Biochemist: The target is a site-specific RNA endonuclease from Bragavirus, or possibly one domain of it.

Target sequence: MNIHVERAKARRKFSEAFSEINKNLNKENAGFHIKFGSHIIDRTLERGIQLSDIFGLLNKLYQAKESILDYCKLPDMPIENPDPNIEYKPTRLEITDGKLWIGFTSSEGTQGTYGLTCRMVIFNPSRLPSKISTKVIKF

Starting minibinder: SERERRRREMTPIFREKGRAFGARNGIPPAEMERYLDAILAGPDSDAILAELQDFLEDAEDWDEPSEEDRELDLLKTLNLLFYVLVRDVIRRQ

Predicted structure:
């Protein structure tokens, strides 16, 4: 089995799935879209995580579109002198079905839409959700 | 027990990160130690130490574009953690 062929196939599937999910998010007026980082493909293959499980969980994003958009709109935590009257954005957003965990970082919106970059994929049915530093949505 | 091991291992790390937060925000060292003592004596201390442990362990799993971005993400996340914890202690006083 050629690893370069496997990686290329997985990248194509990620691109196709993200494009389809983004079309659906746009139809739902979610106000955000998803992207993936360059190394997430390698992480998926190294850990033996099924692409269909990843895409299946990502397809549920629209169910929490309001909560996710509210998260995207929160102000970023500053390096110093945080204002005690401001609720700051958790630095990470995660979604889970209790076993599979997909993590994102957010970017500023352009023309009415925010970006969520997929930066983490972990299969761990014993993982506990963060309460402070990460916004966690369980489906 | 795993909870006792975690508390023993993570408490010094928690204090180290908390002291750094205090220094960044101009909190007198003695005052910061009182806040850290209150947090660690509180009912949520096991969960807080677990969250810190998980965050530090998970940092290697996150795909960041550069080491600079990783360091910035770490700093902001630690700020967020201690900001919330210290604010809650102050509001209870």
């Amino acid at each position: 089995m050629n690893i370069h062929v496997e990686r290329a196939k997985a990248r194509r599937k990620f691109s196709e799935a993200f494009s389809e999910i983004n079309k659906n998010l746009n139809k739902e007026n979610a106000g955000f879209h998803i992207k993936f980082g360059s190394h997430i493909i390698d992480r998926t293959l190294e850990r033996g995580i099924q692409l269909s499980d990843i895409f299946g969980l990502l397809n549920k994003l629209y169910q929490a579109k309001e909560s996710i958009l509210d998260y995207c709109k929160l102000p970023d935590m500053p390096i110093e002198n945080p204002d005690p009257n401001i609720e700051y954005k958790p630095t990470r957003l995660e979604i889970t079905d209790g076993k599979l965990w997909i993590g994102f970082t957010s970017s500023e919106g352009t023309q009415g839409t925010y970006g969520l970059t997929c930066r983490m994929v972990i299969f761990n049915p014993s993982r506990l959700p963060s309460k402070i530093s990460t916004k966690v949505i369980k489906f | 027990s795993e909870r006792e091991r975690r508390r023993r291992e993570m408490t010094p790390i928690f204090r180290e990160k908390g002291r750094a937060f205090g220094a960044r925000n101009g909190i007198p060292p003695a005052e910061m130690e009182r806040y850290l003592d209150a947090i660690l004596a509180g009912p949520d201390s096991d969960a807080i130490l677990a969250e810190l442990q998980d965050f530090l362990e998970d940092a290697e799993d996150w795909d960041e574009p550069s080491e600079e971005d990783r360091e910035l993400d770490l700093l902001k996340t630690l700020n967020l953690l201690f900001y919330v914890l210290v604010r809650d202690v102050i509001r209870r006083q």

Structural biologist: All the structures and binding effects we discuss are predicted by computation, and none is measured.

Biochemist: What does L72F do in the binder's fourth helix?

Structural biologist: Predicted binding is about the same. Leucine rests against target I79, while the larger phenylalanine only grazes it. The starting design remains the running best.

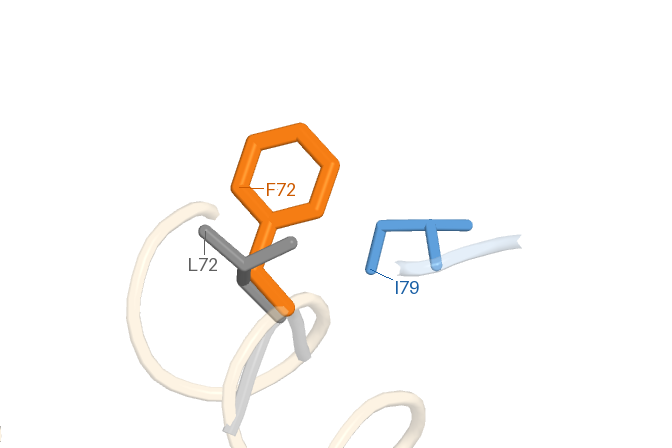
L72F beside target I79, with the old side chain in gray, the new one in orange and the target in blue. Each close-up shows one of several predicted models, with close polar atoms joined by dashes; the text goes by what most predictions agree on, which may be fewer bonds.

Biochemist: And L81M with L85V, further along that helix?

Structural biologist: The model sees little difference. Both leucines lie against target I132. Methionine keeps that contact, and the shorter valine nearly loses it. Neither mutation is kept.

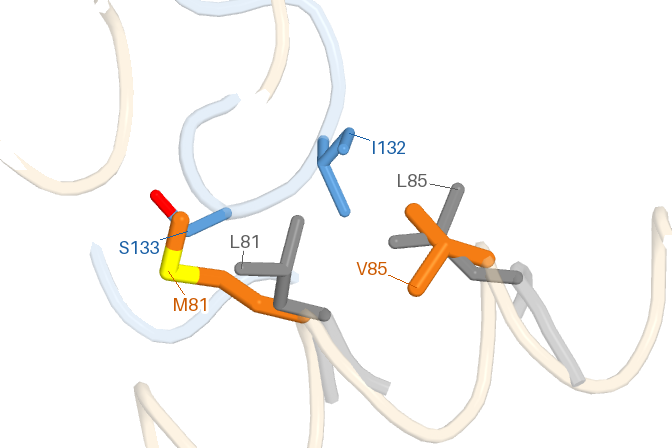
L81M and L85V with target I132 and S133.

Biochemist: What about D73E, in the same helix?

Structural biologist: This candidate is about as likely to bind, by the model, so D73 stays. Aspartate forms a salt bridge with target R92. The longer glutamate keeps the charge but only brushes target T91 and R92, which suggests the bridge is dispensable.

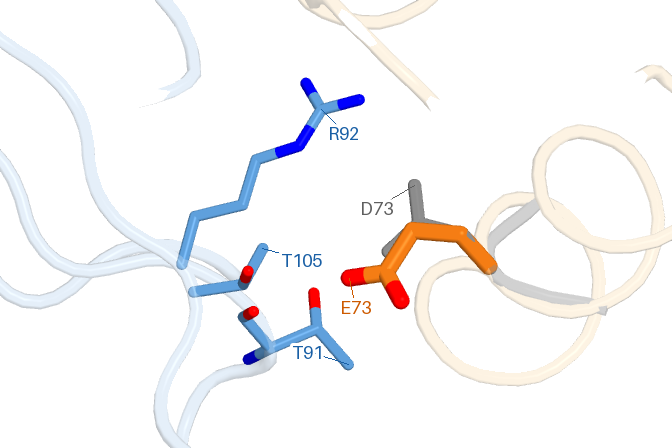
D73E with target T91, R92 and T105.

Biochemist: How does N25I fare in the first helix?

Structural biologist: It leaves predicted binding essentially unchanged and is set aside. A hydrogen bond to the backbone of target N81 gives way to nonpolar contact with neighboring P82, perhaps an even trade.

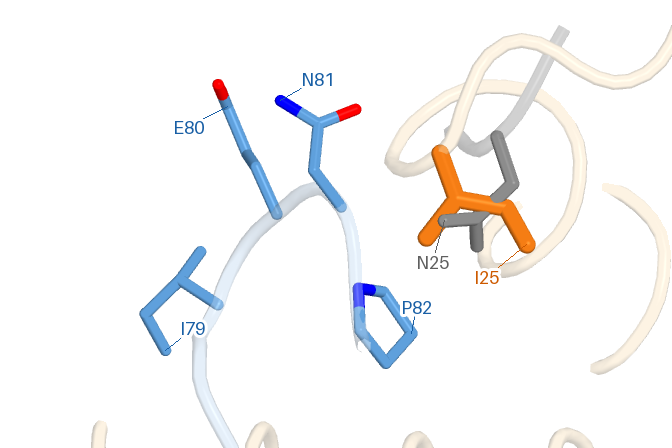
N25I with target I79, E80, N81 and P82.

Biochemist: Suppose the fourth helix takes D73F and T77Q together.

Structural biologist: That is predicted to impair binding, and both are dropped. Phenylalanine lies against target T91, R92 and T105 but cannot form the salt bridge. Glutamine still touches target T91, without threonine's hydrogen bond. Losing both polar links may be the cost, though neither mutation can be blamed alone.

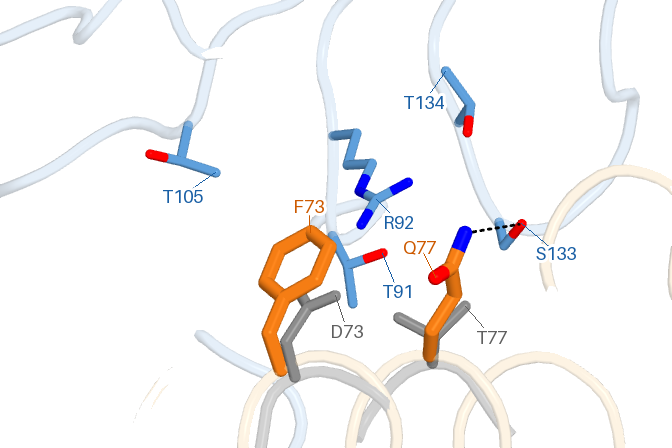
D73F and T77Q with target T91, R92, T105, S133 and T134.

Biochemist: What happens with a ring in that helix at position 81, L81F?

Structural biologist: Expected binding hardly moves, and leucine stays. Phenylalanine meets target I132 as leucine and methionine do, so several hydrophobic shapes seem acceptable.

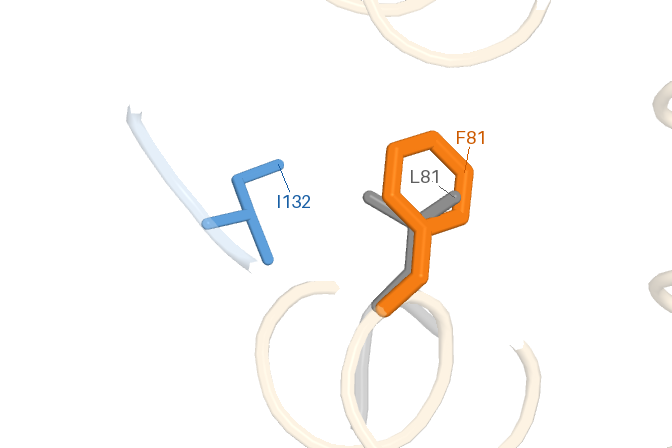
L81F with target I132.

Biochemist: And E51I, in the third helix?

Structural biologist: It is modelled as roughly level with the running best and is not kept. Glutamate hydrogen-bonds along the target loop from S130 to S133. Isoleucine gives up those bonds but still leans on target K131 and I132. New contacts from binder F55 and T77 to target I132 may compensate.

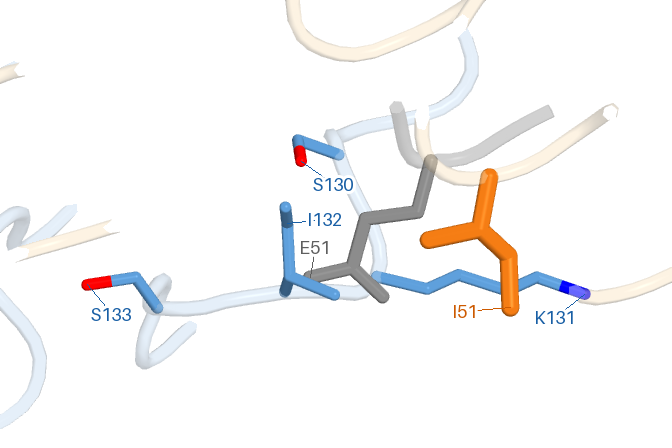
E51I with target S130, K131, I132 and S133.

Biochemist: What about E51W at the same position?

Structural biologist: This candidate is less likely to bind, by the model, so E51 stays. Tryptophan retains only the contact with target I132, and binder Y83 loses its packing against target M77, D83 and Y88. Since isoleucine sheds the same hydrogen bonds without penalty, the likelier problem is bulk that shifts the binder.

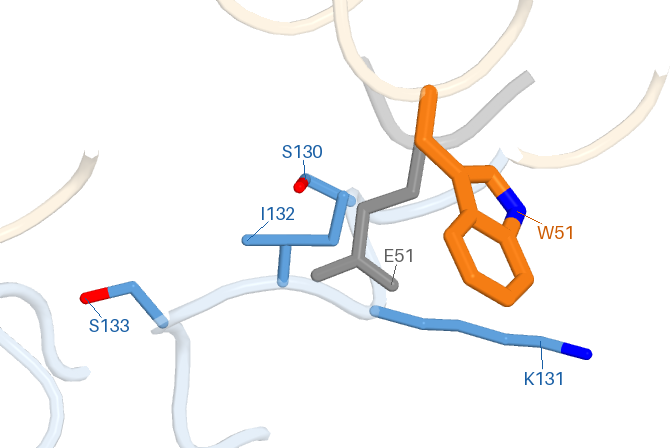
E51W with target S130, K131, I132 and S133.

Biochemist: How about E64D, in the loop between the third and fourth helices?

Structural biologist: No real change in binding is predicted, and the start remains the running best. Glutamate only skims target T105 and R119, and the shorter aspartate skims R119 alone. Neither acid forms a salt bridge with that arginine.

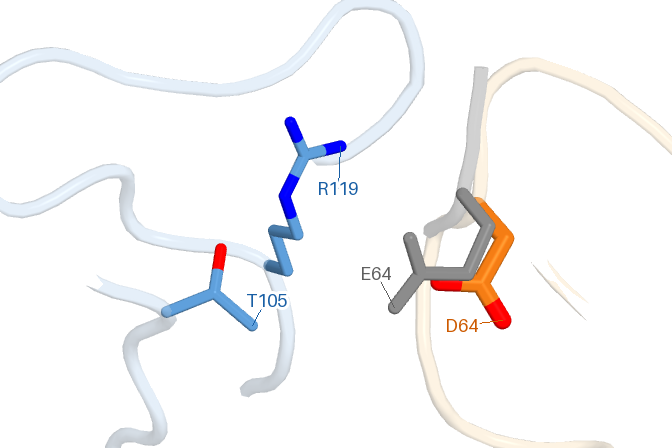
E64D with target T105 and R119.

Biochemist: What do F55Y in the third helix and E64F in that loop do together?

Structural biologist: They are predicted to improve binding greatly, and this candidate becomes the running best. Tyrosine sits against target R92, as phenylalanine does. Binder F64 now settles onto T105 and R119 in the target's strands, plausibly because a ring can cover threonine's methyl group and arginine's long side chain. That is the more visible change, but the pair shares the credit.

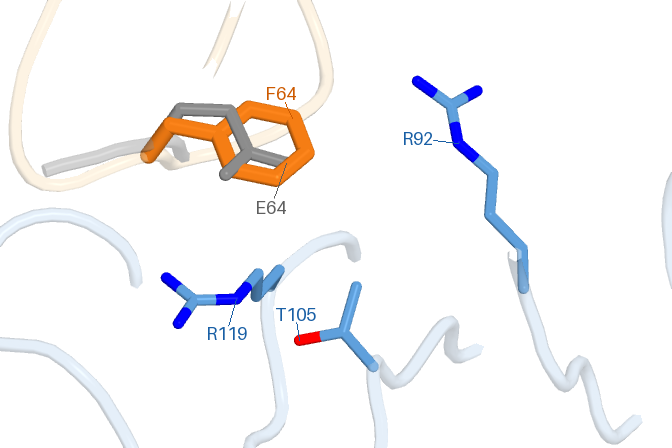
E64F with target R92, T105 and R119.

Biochemist: On that background, what does W62N do in the same loop?

Structural biologist: The model expects it to impair binding, so W62 stays. Tryptophan spreads across target R92, E94, G103, F104, R119 and M120, whereas the small, polar asparagine scarcely reaches R92, R119 and M120. Binder D58 also ends up near the like charge of target E94. This strand surface appears to need broad coverage.

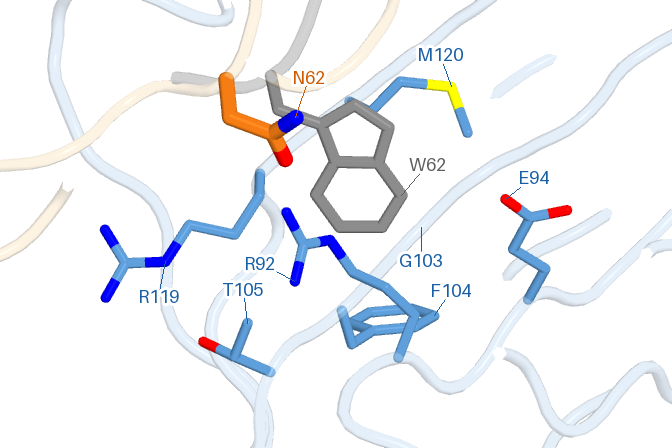
W62N with target R92, E94, G103, F104, T105, R119 and M120.

Biochemist: And D54Q, in the third helix?

Structural biologist: Binding is predicted to improve, and Q54 joins the running best. Aspartate has no lasting contact with the target. Glutamine lies along target R127 and hydrogen-bonds to S130 and the backbone of L128, probably helped by its extra length and its amide donor. Meanwhile binder Y55 moves from target R92 to S130 and S133, and binder E51 loses its bonds to those serine side chains.

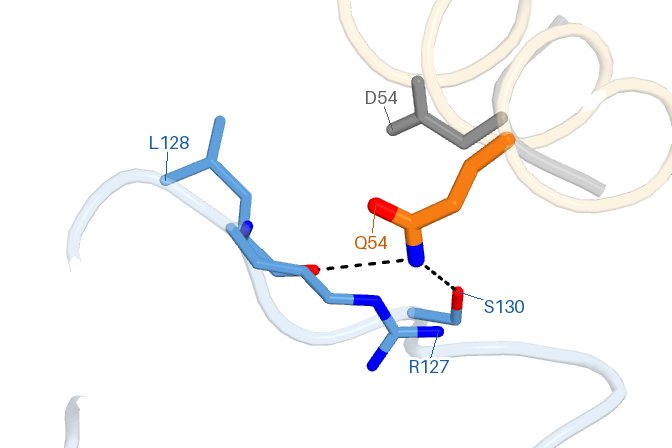
D54Q with target R127, L128 and S130.

Biochemist: What comes of L80Y in the fourth helix?

Structural biologist: This candidate is more likely to bind, by the model, and becomes the running best. Leucine touches target M77, P90 and S133. Tyrosine keeps those, adds target Y88, K89 and I132, and hydrogen-bonds to the Y88 backbone. A ring with a polar tip seems well suited to spanning these target loops, even though binder Y83 loses some packing.

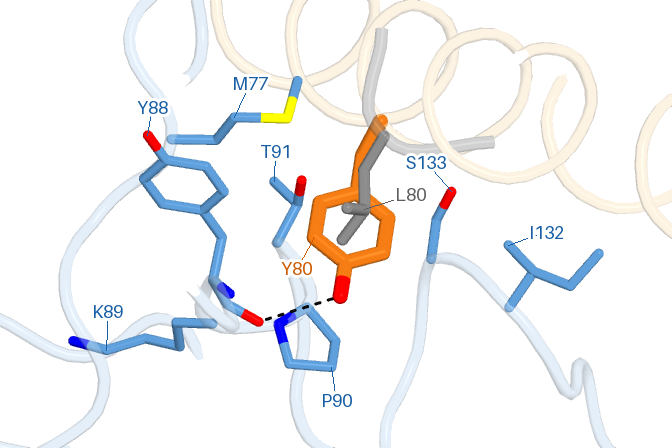
L80Y with target M77, Y88, K89, P90, I132 and S133.

Biochemist: How about E60Q in the third helix with T77Q in the fourth?

Structural biologist: Together they are predicted to impair binding, and neither is kept. Position 60 retains its backbone bond to target R43, while binder Q77 keeps threonine's contacts and adds a hydrogen bond to target T134. Binder Q54 slips off target R127, and binder Y55 rearranges, but the contacts give no clear cause. T77Q appears in both unfavorable pairs, though never alone.

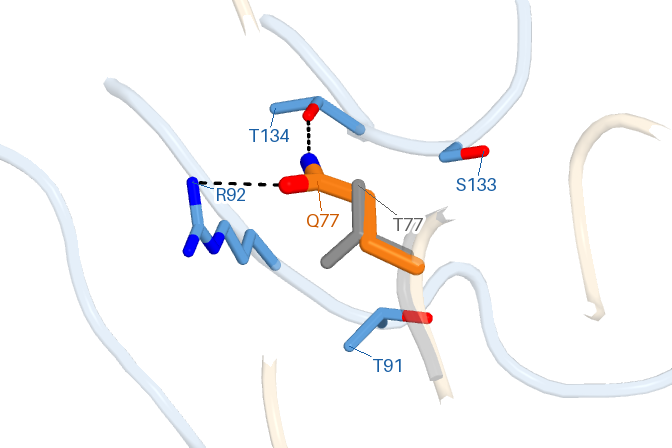
T77Q with target T91, R92, S133 and T134.

Biochemist: What about Y55I in the third helix with Y83F in the fourth?

Structural biologist: Computed binding is much the same, so the running best stands. Isoleucine loses tyrosine's hydrogen bonds to target S133 and T134, while binder E51 regains bonds to target S130 and S133, perhaps offsetting the loss. Binder F83 trades a bond to the backbone of target D83 for wider packing on that loop.

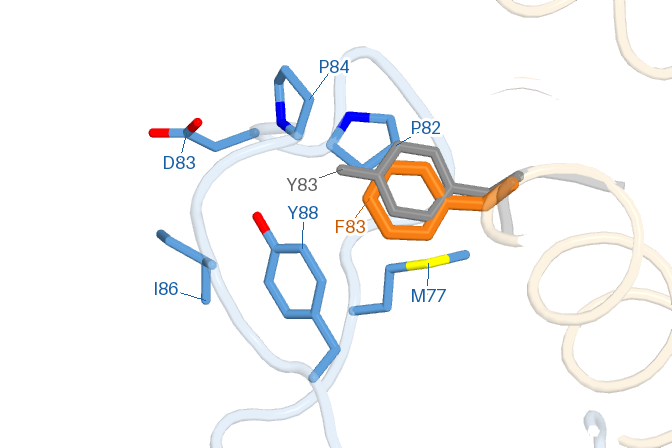
Y83F with target M77, P82, D83, P84, I86 and Y88.

Biochemist: And Y83F by itself?

Structural biologist: It too is predicted to be roughly neutral, and tyrosine stays. Without the hydroxyl, the backbone bond goes, but the ring keeps target M77 and P82 and gains packing against D83, P84 and Y88. This suggests Y55I also costs little, hinting that F64 matters more than Y55 in their joint gain.

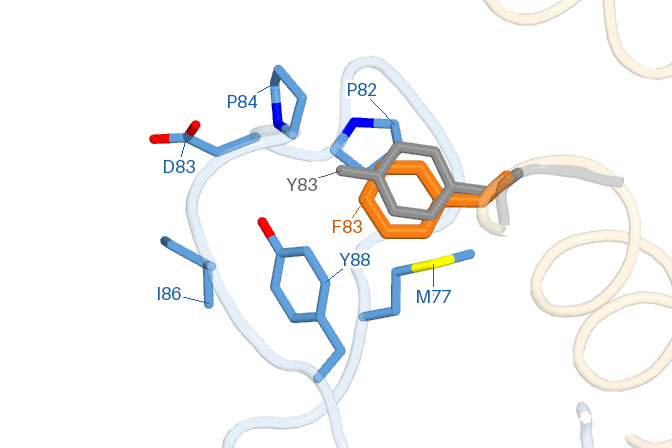
Y83F with target M77, P82, D83, P84, I86 and Y88.

Biochemist: Which candidate is best overall?

Structural biologist: The one carrying D54Q, F55Y, E64F and L80Y. By the model, it is far more likely to bind than the start, and its interface is predicted with confidence.

Final sequence: SERERRRREMTPIFREKGRAFGARNGIPPAEMERYLDAILAGPDSDAILAELQQYLEDAEDWDFPSEEDRELDLLKTLNYLFYVLVRDVIRRQ

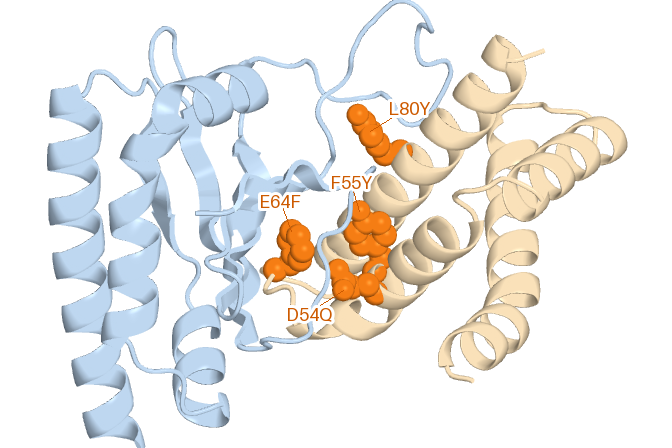
The whole final complex, with the target in pale blue, the binder in pale orange and the side chains that differ from the start as orange spheres.

Biochemist: So what does this target want from a binder?

Structural biologist: The predictions favor aromatic coverage of the target's strands, with tryptophan at binder position 62 and probably phenylalanine at 64. They also favor side chains that both pack against the target's loops and bond to their backbone, namely glutamine at 54 and tyrosine at 80. Binder D58 and D61 form salt bridges with target R127 and R47, and binder D63 pairs its backbone with target R119, though no candidate varies them.

Binder position 81 accepts leucine, methionine or phenylalanine, 83 accepts either ring tried, and 55 appears tolerant. The predictions argue against a small polar residue at 62, a side chain as bulky as tryptophan at 51, and T77Q combined with either D73F or E60Q.